Engineer: A lone tryptophan sits among the arginines of this site on a YlxR domain-containing protein.

The target is: MEPVRTCVGCRARAPRSALLRVVSIDSILVPDERATMPGRGAWVHKTPACVDTALRRRAFVRALRVSGPLDAQTLENRLNGYGNKVNGSK

The starting minibinder, 90 residues long, is: MDEVNKIIFNKLKEDKEFRKFIRFARKTKDYKKADKIANKLMDRIYKEIKKELKNYDKEDIEQIYYIFVADLIDAEESPESLKLLKEVLQ

Computed backbone of the complex, before any changes:
């Protein structure tokens, strides 16, 4: 059976290949594109909607078993790209 | 809800310590204490349920658990989560 994970944003189950693994390094949420980084990971659909939901609900903090606020800028940039929402969207 | 989510949720809603935790976590501002309790409960619940879920690895089970915790703490964000909360608190 292909490994399946649950998206921490929307709760839908999907094959690992359809999801993005995210880890915490020094309180920064870092995309783990190849799923090779050590430590705990959380899996999320590669969409801003699922990432935003997970952030609002503190799902990354809980899934990664870390304390304190996490810096999500790198993860959000990965999903939105530089050309997306350039015009001041918050 | 798929079968693995049903099995885990049924375990959670019948667990008295988990119910007390959800009541506490929904009211507290001490997020570090709430996260510590959630982690302890996860470790115990996993030991009790893993025989039923032999086809799922621990990482998958843990992430489903933490998603339910997030859903229940922030249940007002969706009608589905409010339904789950009602089941746990009854």
């Amino acid at each position: 059976m292909e490994p399946v994970r649950t998206c921490v944003g929307c709760r839908a189950r999907a094959p690992r290949s359809a999801l993005l693994r995210v880890v915490s390094i020094d309180s920064i949420l870092v995309p783990d594109e190849r799923a090779t980084m050590p430590g705990r990971g959380a899996w999320v659909h590669k969409t801003p909607a699922c990432v935003d939901t997970a952030l609002r609900r503190r799902a990354f903090v809980r899934a990664l078993r870390v304390s304190g606020p996490l810096d999500a800028q790198t993860l959000e940039n990965r999903l939105n790209g530089y050309g997306n929402k350039v015009n001041g969207s918050k | 809800m798929d079968e693995v989510n049903k099995i885990i949720f049924n375990k959670l809603k019948e667990d008295k310590e988990f119910r007390k935790f959800i009541r506490f976590a929904r009211k507290t501002k001490d997020y570090k204490k709430a996260d510590k309790i959630a982690n302890k409960l996860m470790d115990r619940i996993y030991k009790e349920i893993k025989k039923e879920l032999k086809n799922y690895d621990k990482e998958d089970i843990e992430q489903i658990y933490y998603i339910f915790v997030a859903d229940l703490i922030d249940a007002e964000e969706s009608p589905e989560s409010l339904k789950l909360l009602k089941e746990v608190l009854q």

Analyst: That tryptophan is target W43. Every structure and every change in binding here is computed, not measured. Each mutant is compared with the baseline, the best design so far. Replacements are always in the binder, and any arginine they contact is the target's.

Engineer: Y66, in helix 4, lies against target R62, A63 and R65 and hydrogen-bonds to R65. If I introduce Y66->L, does predicted binding go down?

Analyst: No, it holds steady. Leucine keeps only R62, so tyrosine's other contacts seem dispensable. The baseline stays.

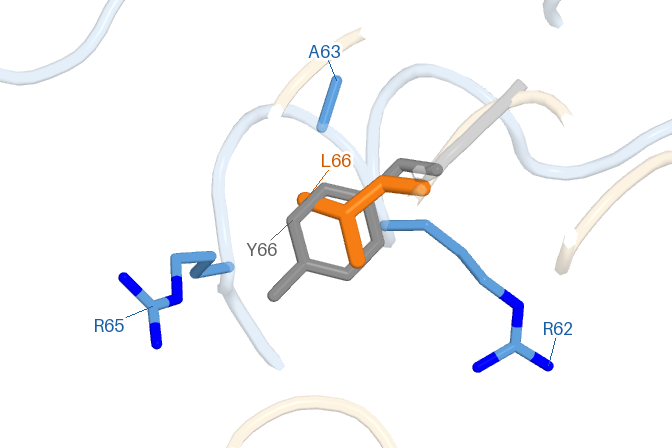
Y66->L beside target R62, A63 and R65, with the old side chain gray, the new one orange and target residues blue. Throughout, dashed lines are the polar contacts of just the one model drawn; a bond that most other predictions lack is treated as absent in the text.

Engineer: A70 in helix 4 and D74 in the following loop graze R57 and R62, and D74 also grazes R56. Is the A70->S, D74->E mutant predicted to be the better binder?

Analyst: Yes, and it becomes the baseline. S70 hydrogen-bonds to R62, and E74 rests against R57. The added hydroxyl or the longer reach could be responsible.

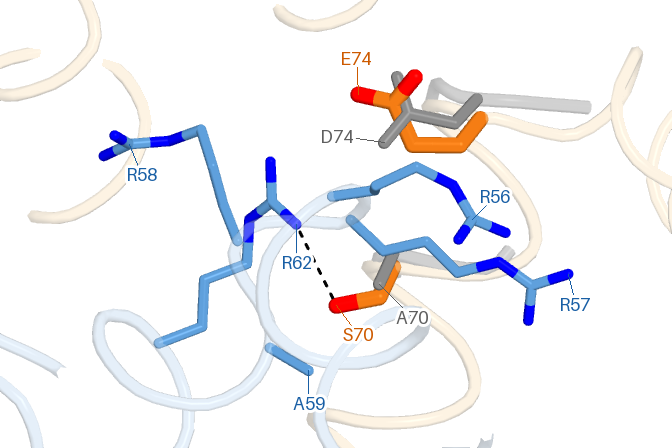
A70->S and D74->E near target R56, R57 and R62.

Engineer: D60, in helix 4, forms a salt bridge with R13, and E74 lies along R57. Does D60->S with E74->R bind less or more avidly?

Analyst: Far less avidly, by prediction, with no reliable placement on the target. Removing acids and adding a positive charge probably clashes with this basic surface.

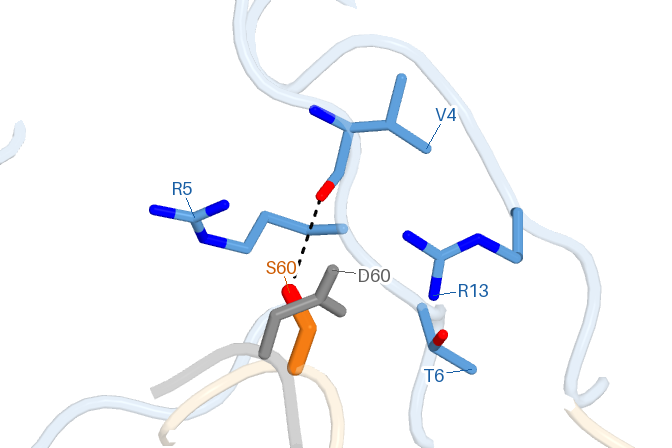
D60->S near target R5, T6 and R13.

Engineer: E62, in helix 4, pairs with R40 and R65. Does E62->Y improve affinity when combined with E74->Q, again beside R57?

Analyst: No, predicted affinity drops sharply, and the binding mode is uncertain. Both replacements remove negative charge, a plausible cause.

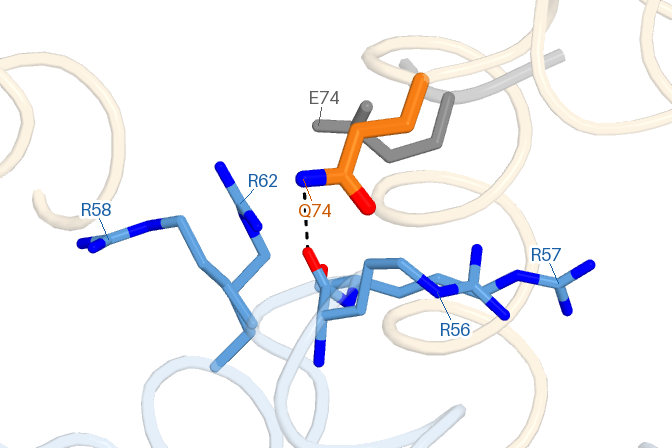
E74->Q near target R56, R57 and R62.

Engineer: E59, in helix 4, pairs with R5 and hydrogen-bonds to target W43, while loop residue S78 has no lasting contact. With E59->K and S78->G, does binding go down?

Analyst: Yes, it is predicted to drop. Neither new residue holds the target, and binder Q63 loses its contacts with W43 and the target's T6 backbone. Lysine is probably repelled by R5.

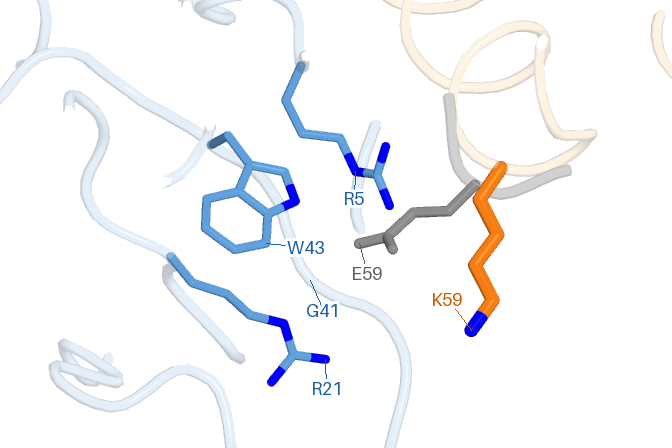
E59->K near target R5, R21 and W43.

Engineer: Loop residue E77 pairs with R56 and R57. Is E77->D with E62->P, at the partner of R40 and R65, predicted to be better?

Analyst: No, far worse, with no trustworthy complex. Proline removes a charge and may distort helix 4, though it isn't tested alone.

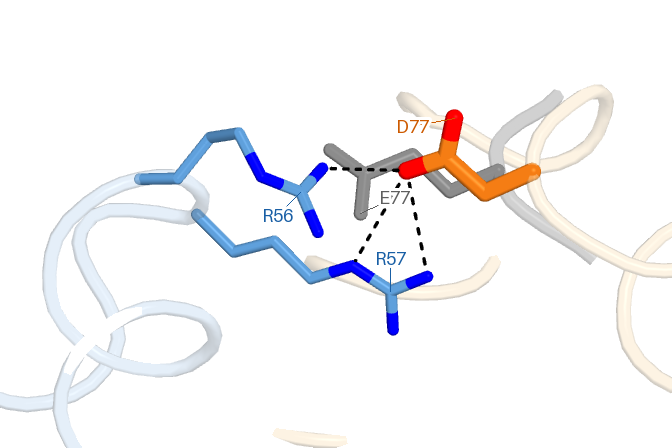
E77->D near target R56 and R57.

Engineer: In helix 4, D71 pairs with R11 and R57, and I73 brushes R62. Does D71->L with I73->E bind less or more avidly?

Analyst: Less avidly, in the model. E73 gains a salt bridge to R62, but L71 merely leans on R11, and binder S70 loses its bond to R62. The new pairing apparently cannot offset the lost polar contacts.

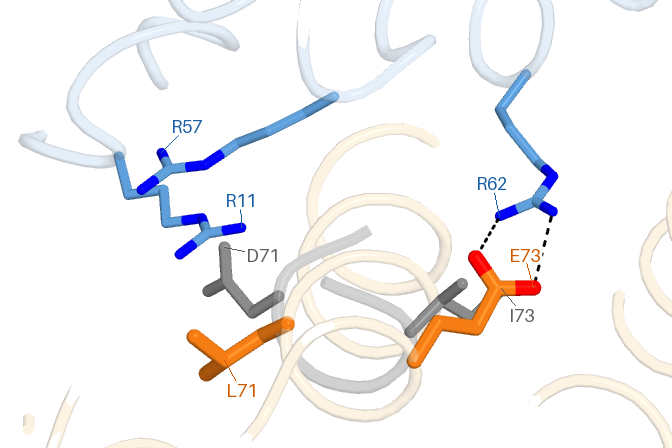
D71->L and I73->E near target R11, R57 and R62.

Engineer: Q63, in helix 4, hydrogen-bonds to the backbone of target T6 and W43 and touches V8, A42 and W43. Does Q63->N improve affinity alongside E77->D, next to R56 and R57?

Analyst: Yes, predicted affinity improves, and both carry forward. N63 touches target V8 and bonds to the backbone of G41 and W43, while D77 keeps its salt bridges. Binder E59 switches from R5 to R21 and gains target G41. The shorter amide may seat the helix better. This also points to proline as the earlier problem.

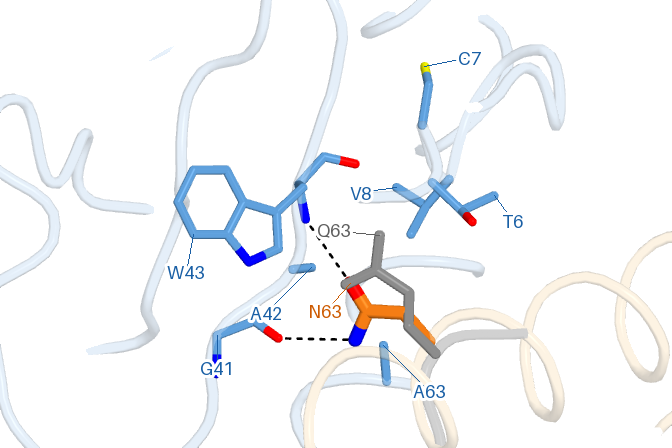
Q63->N near target T6, V8, G41 and W43.

Engineer: D2, near the N-terminus, pairs with R13, and D71 with R11 and R57. If I introduce D2->E and D71->S, does binding go down?

Analyst: No, predicted binding holds steady, and the baseline stays. E2 only skims R13, while S71 hydrogen-bonds to R11 and R57. A hydroxyl can apparently stand in for that acid.

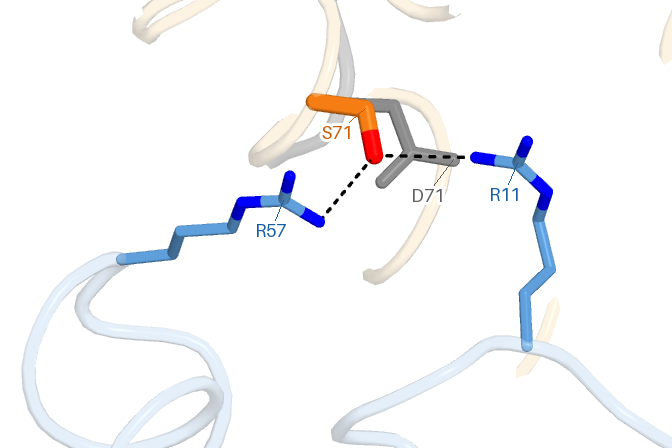
D71->S near target R11 and R57.

Engineer: N39, in helix 3, rests against R65. Is N39->D predicted to be the better binder?

Analyst: No, worse. D39 gains a salt bridge to R65, but binder E59 loses contacts with target G41 and W43, and binder N63 leaves target V8. The added attraction may shift the binder away from that patch.

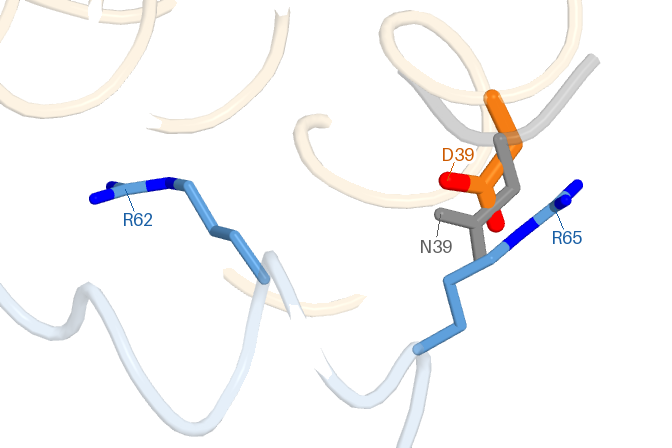
N39->D near target R62 and R65.

Engineer: N63 bonds to the target's G41 and W43 backbone, and S81, in helix 5, to R11 and R57. Does N63->D with S81->G bind less or more avidly?

Analyst: Far less avidly, the prediction says, and no dependable arrangement emerges. Aspartate lacks the amide's hydrogen-bond donor and glycine lacks the hydroxyl, so either could matter.

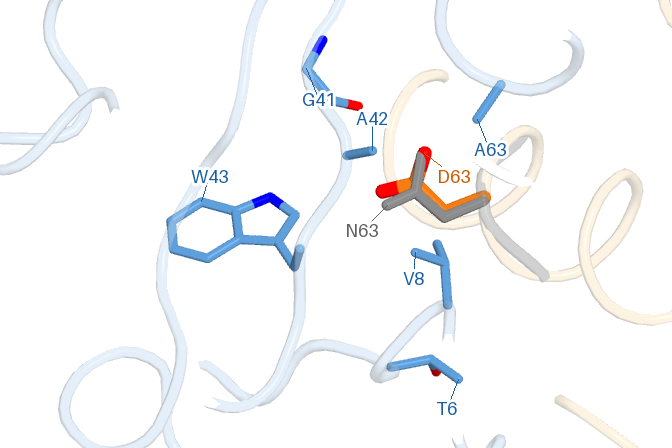
N63->D, laid onto the earlier design's pose, near target V8, G41 and W43.

Engineer: Binder V4, in helix 1, touches R13, and loop residue D57 pairs with R5. Does V4->L with D57->R improve affinity?

Analyst: No, computed affinity drops. L4 hardly meets R13, the binder's new arginine sits against R5, and binder E59 loses R21. Repulsion between like charges is a likely contributor.

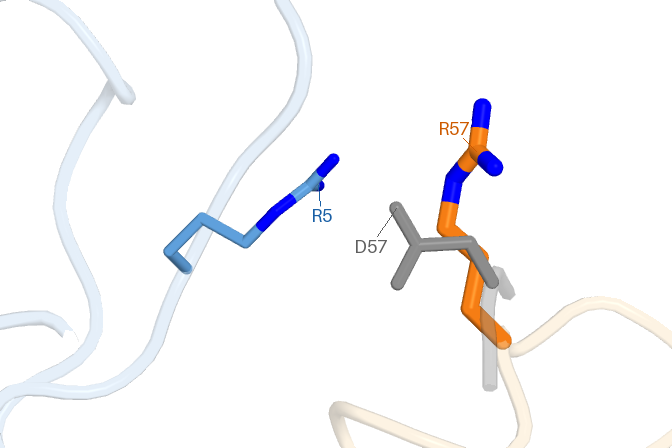
D57->R beside target R5.

Engineer: D60 touches R5 and pairs with R13, and D71 still pairs with R11 and R57. With D60->A and D71->V, does binding go down?

Analyst: Yes, steeply in the prediction, and the placement is unreliable. Neither new side chain can hydrogen-bond to arginine. Both mutants lacking D60 fare badly, though each carries another replacement.

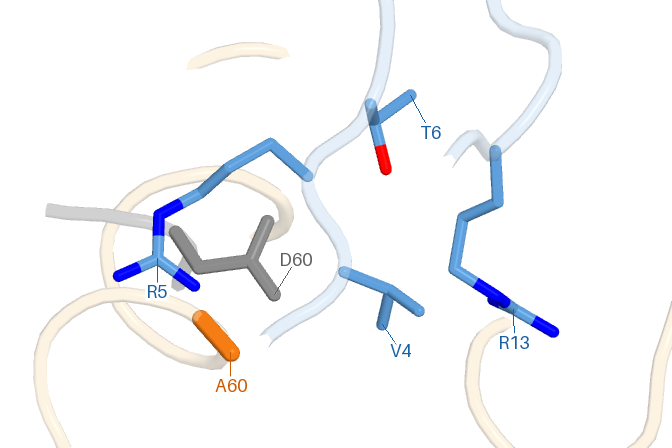
D60->A near target R5, T6 and R13.

Engineer: D43, in helix 3, pairs with R65, and D77 with R56 and R57. Is D43->T with D77->T predicted to be better?

Analyst: No, far worse. T43 keeps a hydrogen bond to R65, T77 has no stable partner, and binder D2 and V4 lose R13. Hydroxyls seem unable to replace this pair of charges.

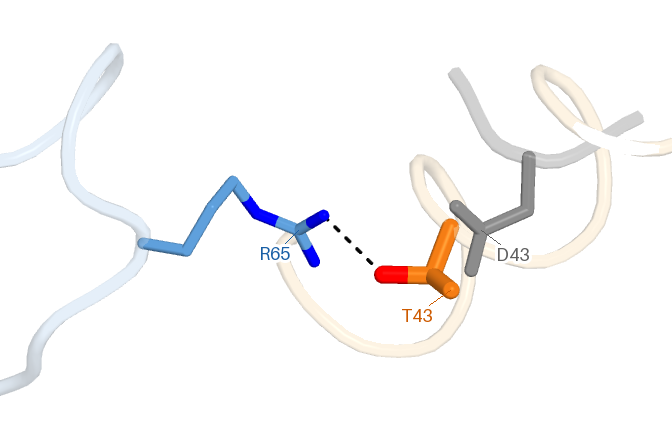
D43->T beside target R65.

Engineer: N5, in helix 1, grazes target T6, R11 and R13. Does N5->Q bind less or more avidly with D71->S, at the partner of R11 and R57?

Analyst: Far more avidly, by prediction, so this becomes the baseline. Q5 hydrogen-bonds to R11's backbone and lies against R13, while S71 bonds to R57. Since the earlier mutant with S71 only tied, glutamine's reach may be what helps, but neither replacement is isolated.

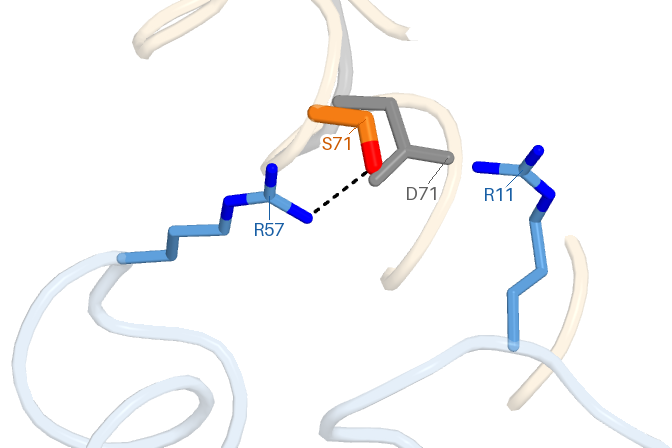
D71->S near target R11 and R57.

Engineer: I67, in helix 4, lies against target V8 and R11. Does I67->T improve affinity?

Analyst: Yes, predicted affinity improves, and T67 is kept. It touches the same residues, so the contacts don't explain the gain.

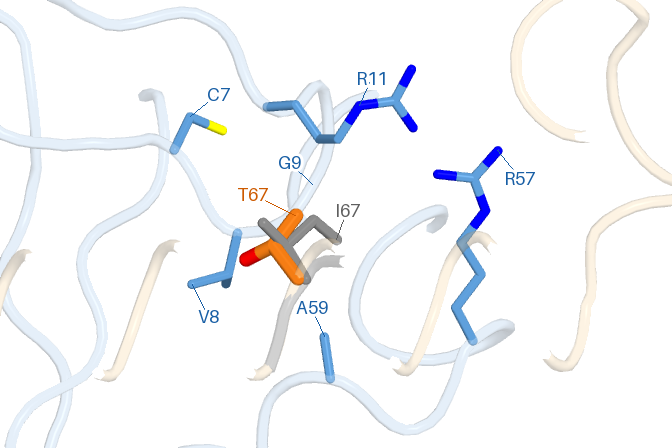
I67->T near target V8, R11 and R57.

Engineer: Which design is best overall?

Analyst: This last one, predicted to bind far better than the start, in a confidently modelled complex. It carries N5->Q, Q63->N, I67->T, A70->S, D71->S, D74->E and E77->D.

Its sequence is: MDEVQKIIFNKLKEDKEFRKFIRFARKTKDYKKADKIANKLMDRIYKEIKKELKNYDKEDIENIYYTFVSSLIEAEDSPESLKLLKEVLQ

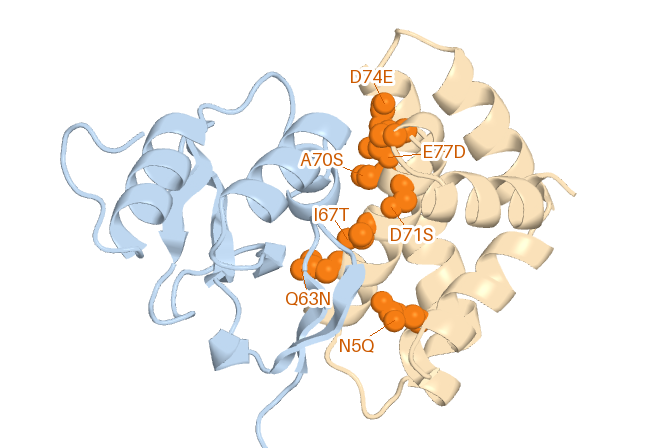
The final complex, target pale blue and binder pale orange, with side chains that differ from the start as orange spheres.

Engineer: What does this target want from a binder?

Analyst: The predictions favor well-placed acids facing its arginines: E59 at R21, D60 at R13, D43 and E62 at R65, and D77 at R56 and R57, with E74 alongside. Between them, helix 4 does best with compact, neutral polar residues: N63 against the target backbone, T67 by target V8, and S70 and S71 by R62 and R57. From helix 1, Q5 reaches R11's backbone. Most of this evidence comes from paired replacements.

The predictions disfavor positive charges at binder positions 57, 59 and 74, proline at 62 and hydrophobic side chains at 71. Extra acid is no guarantee either: the mutants adding one at 39, 63 or 73 all fall behind.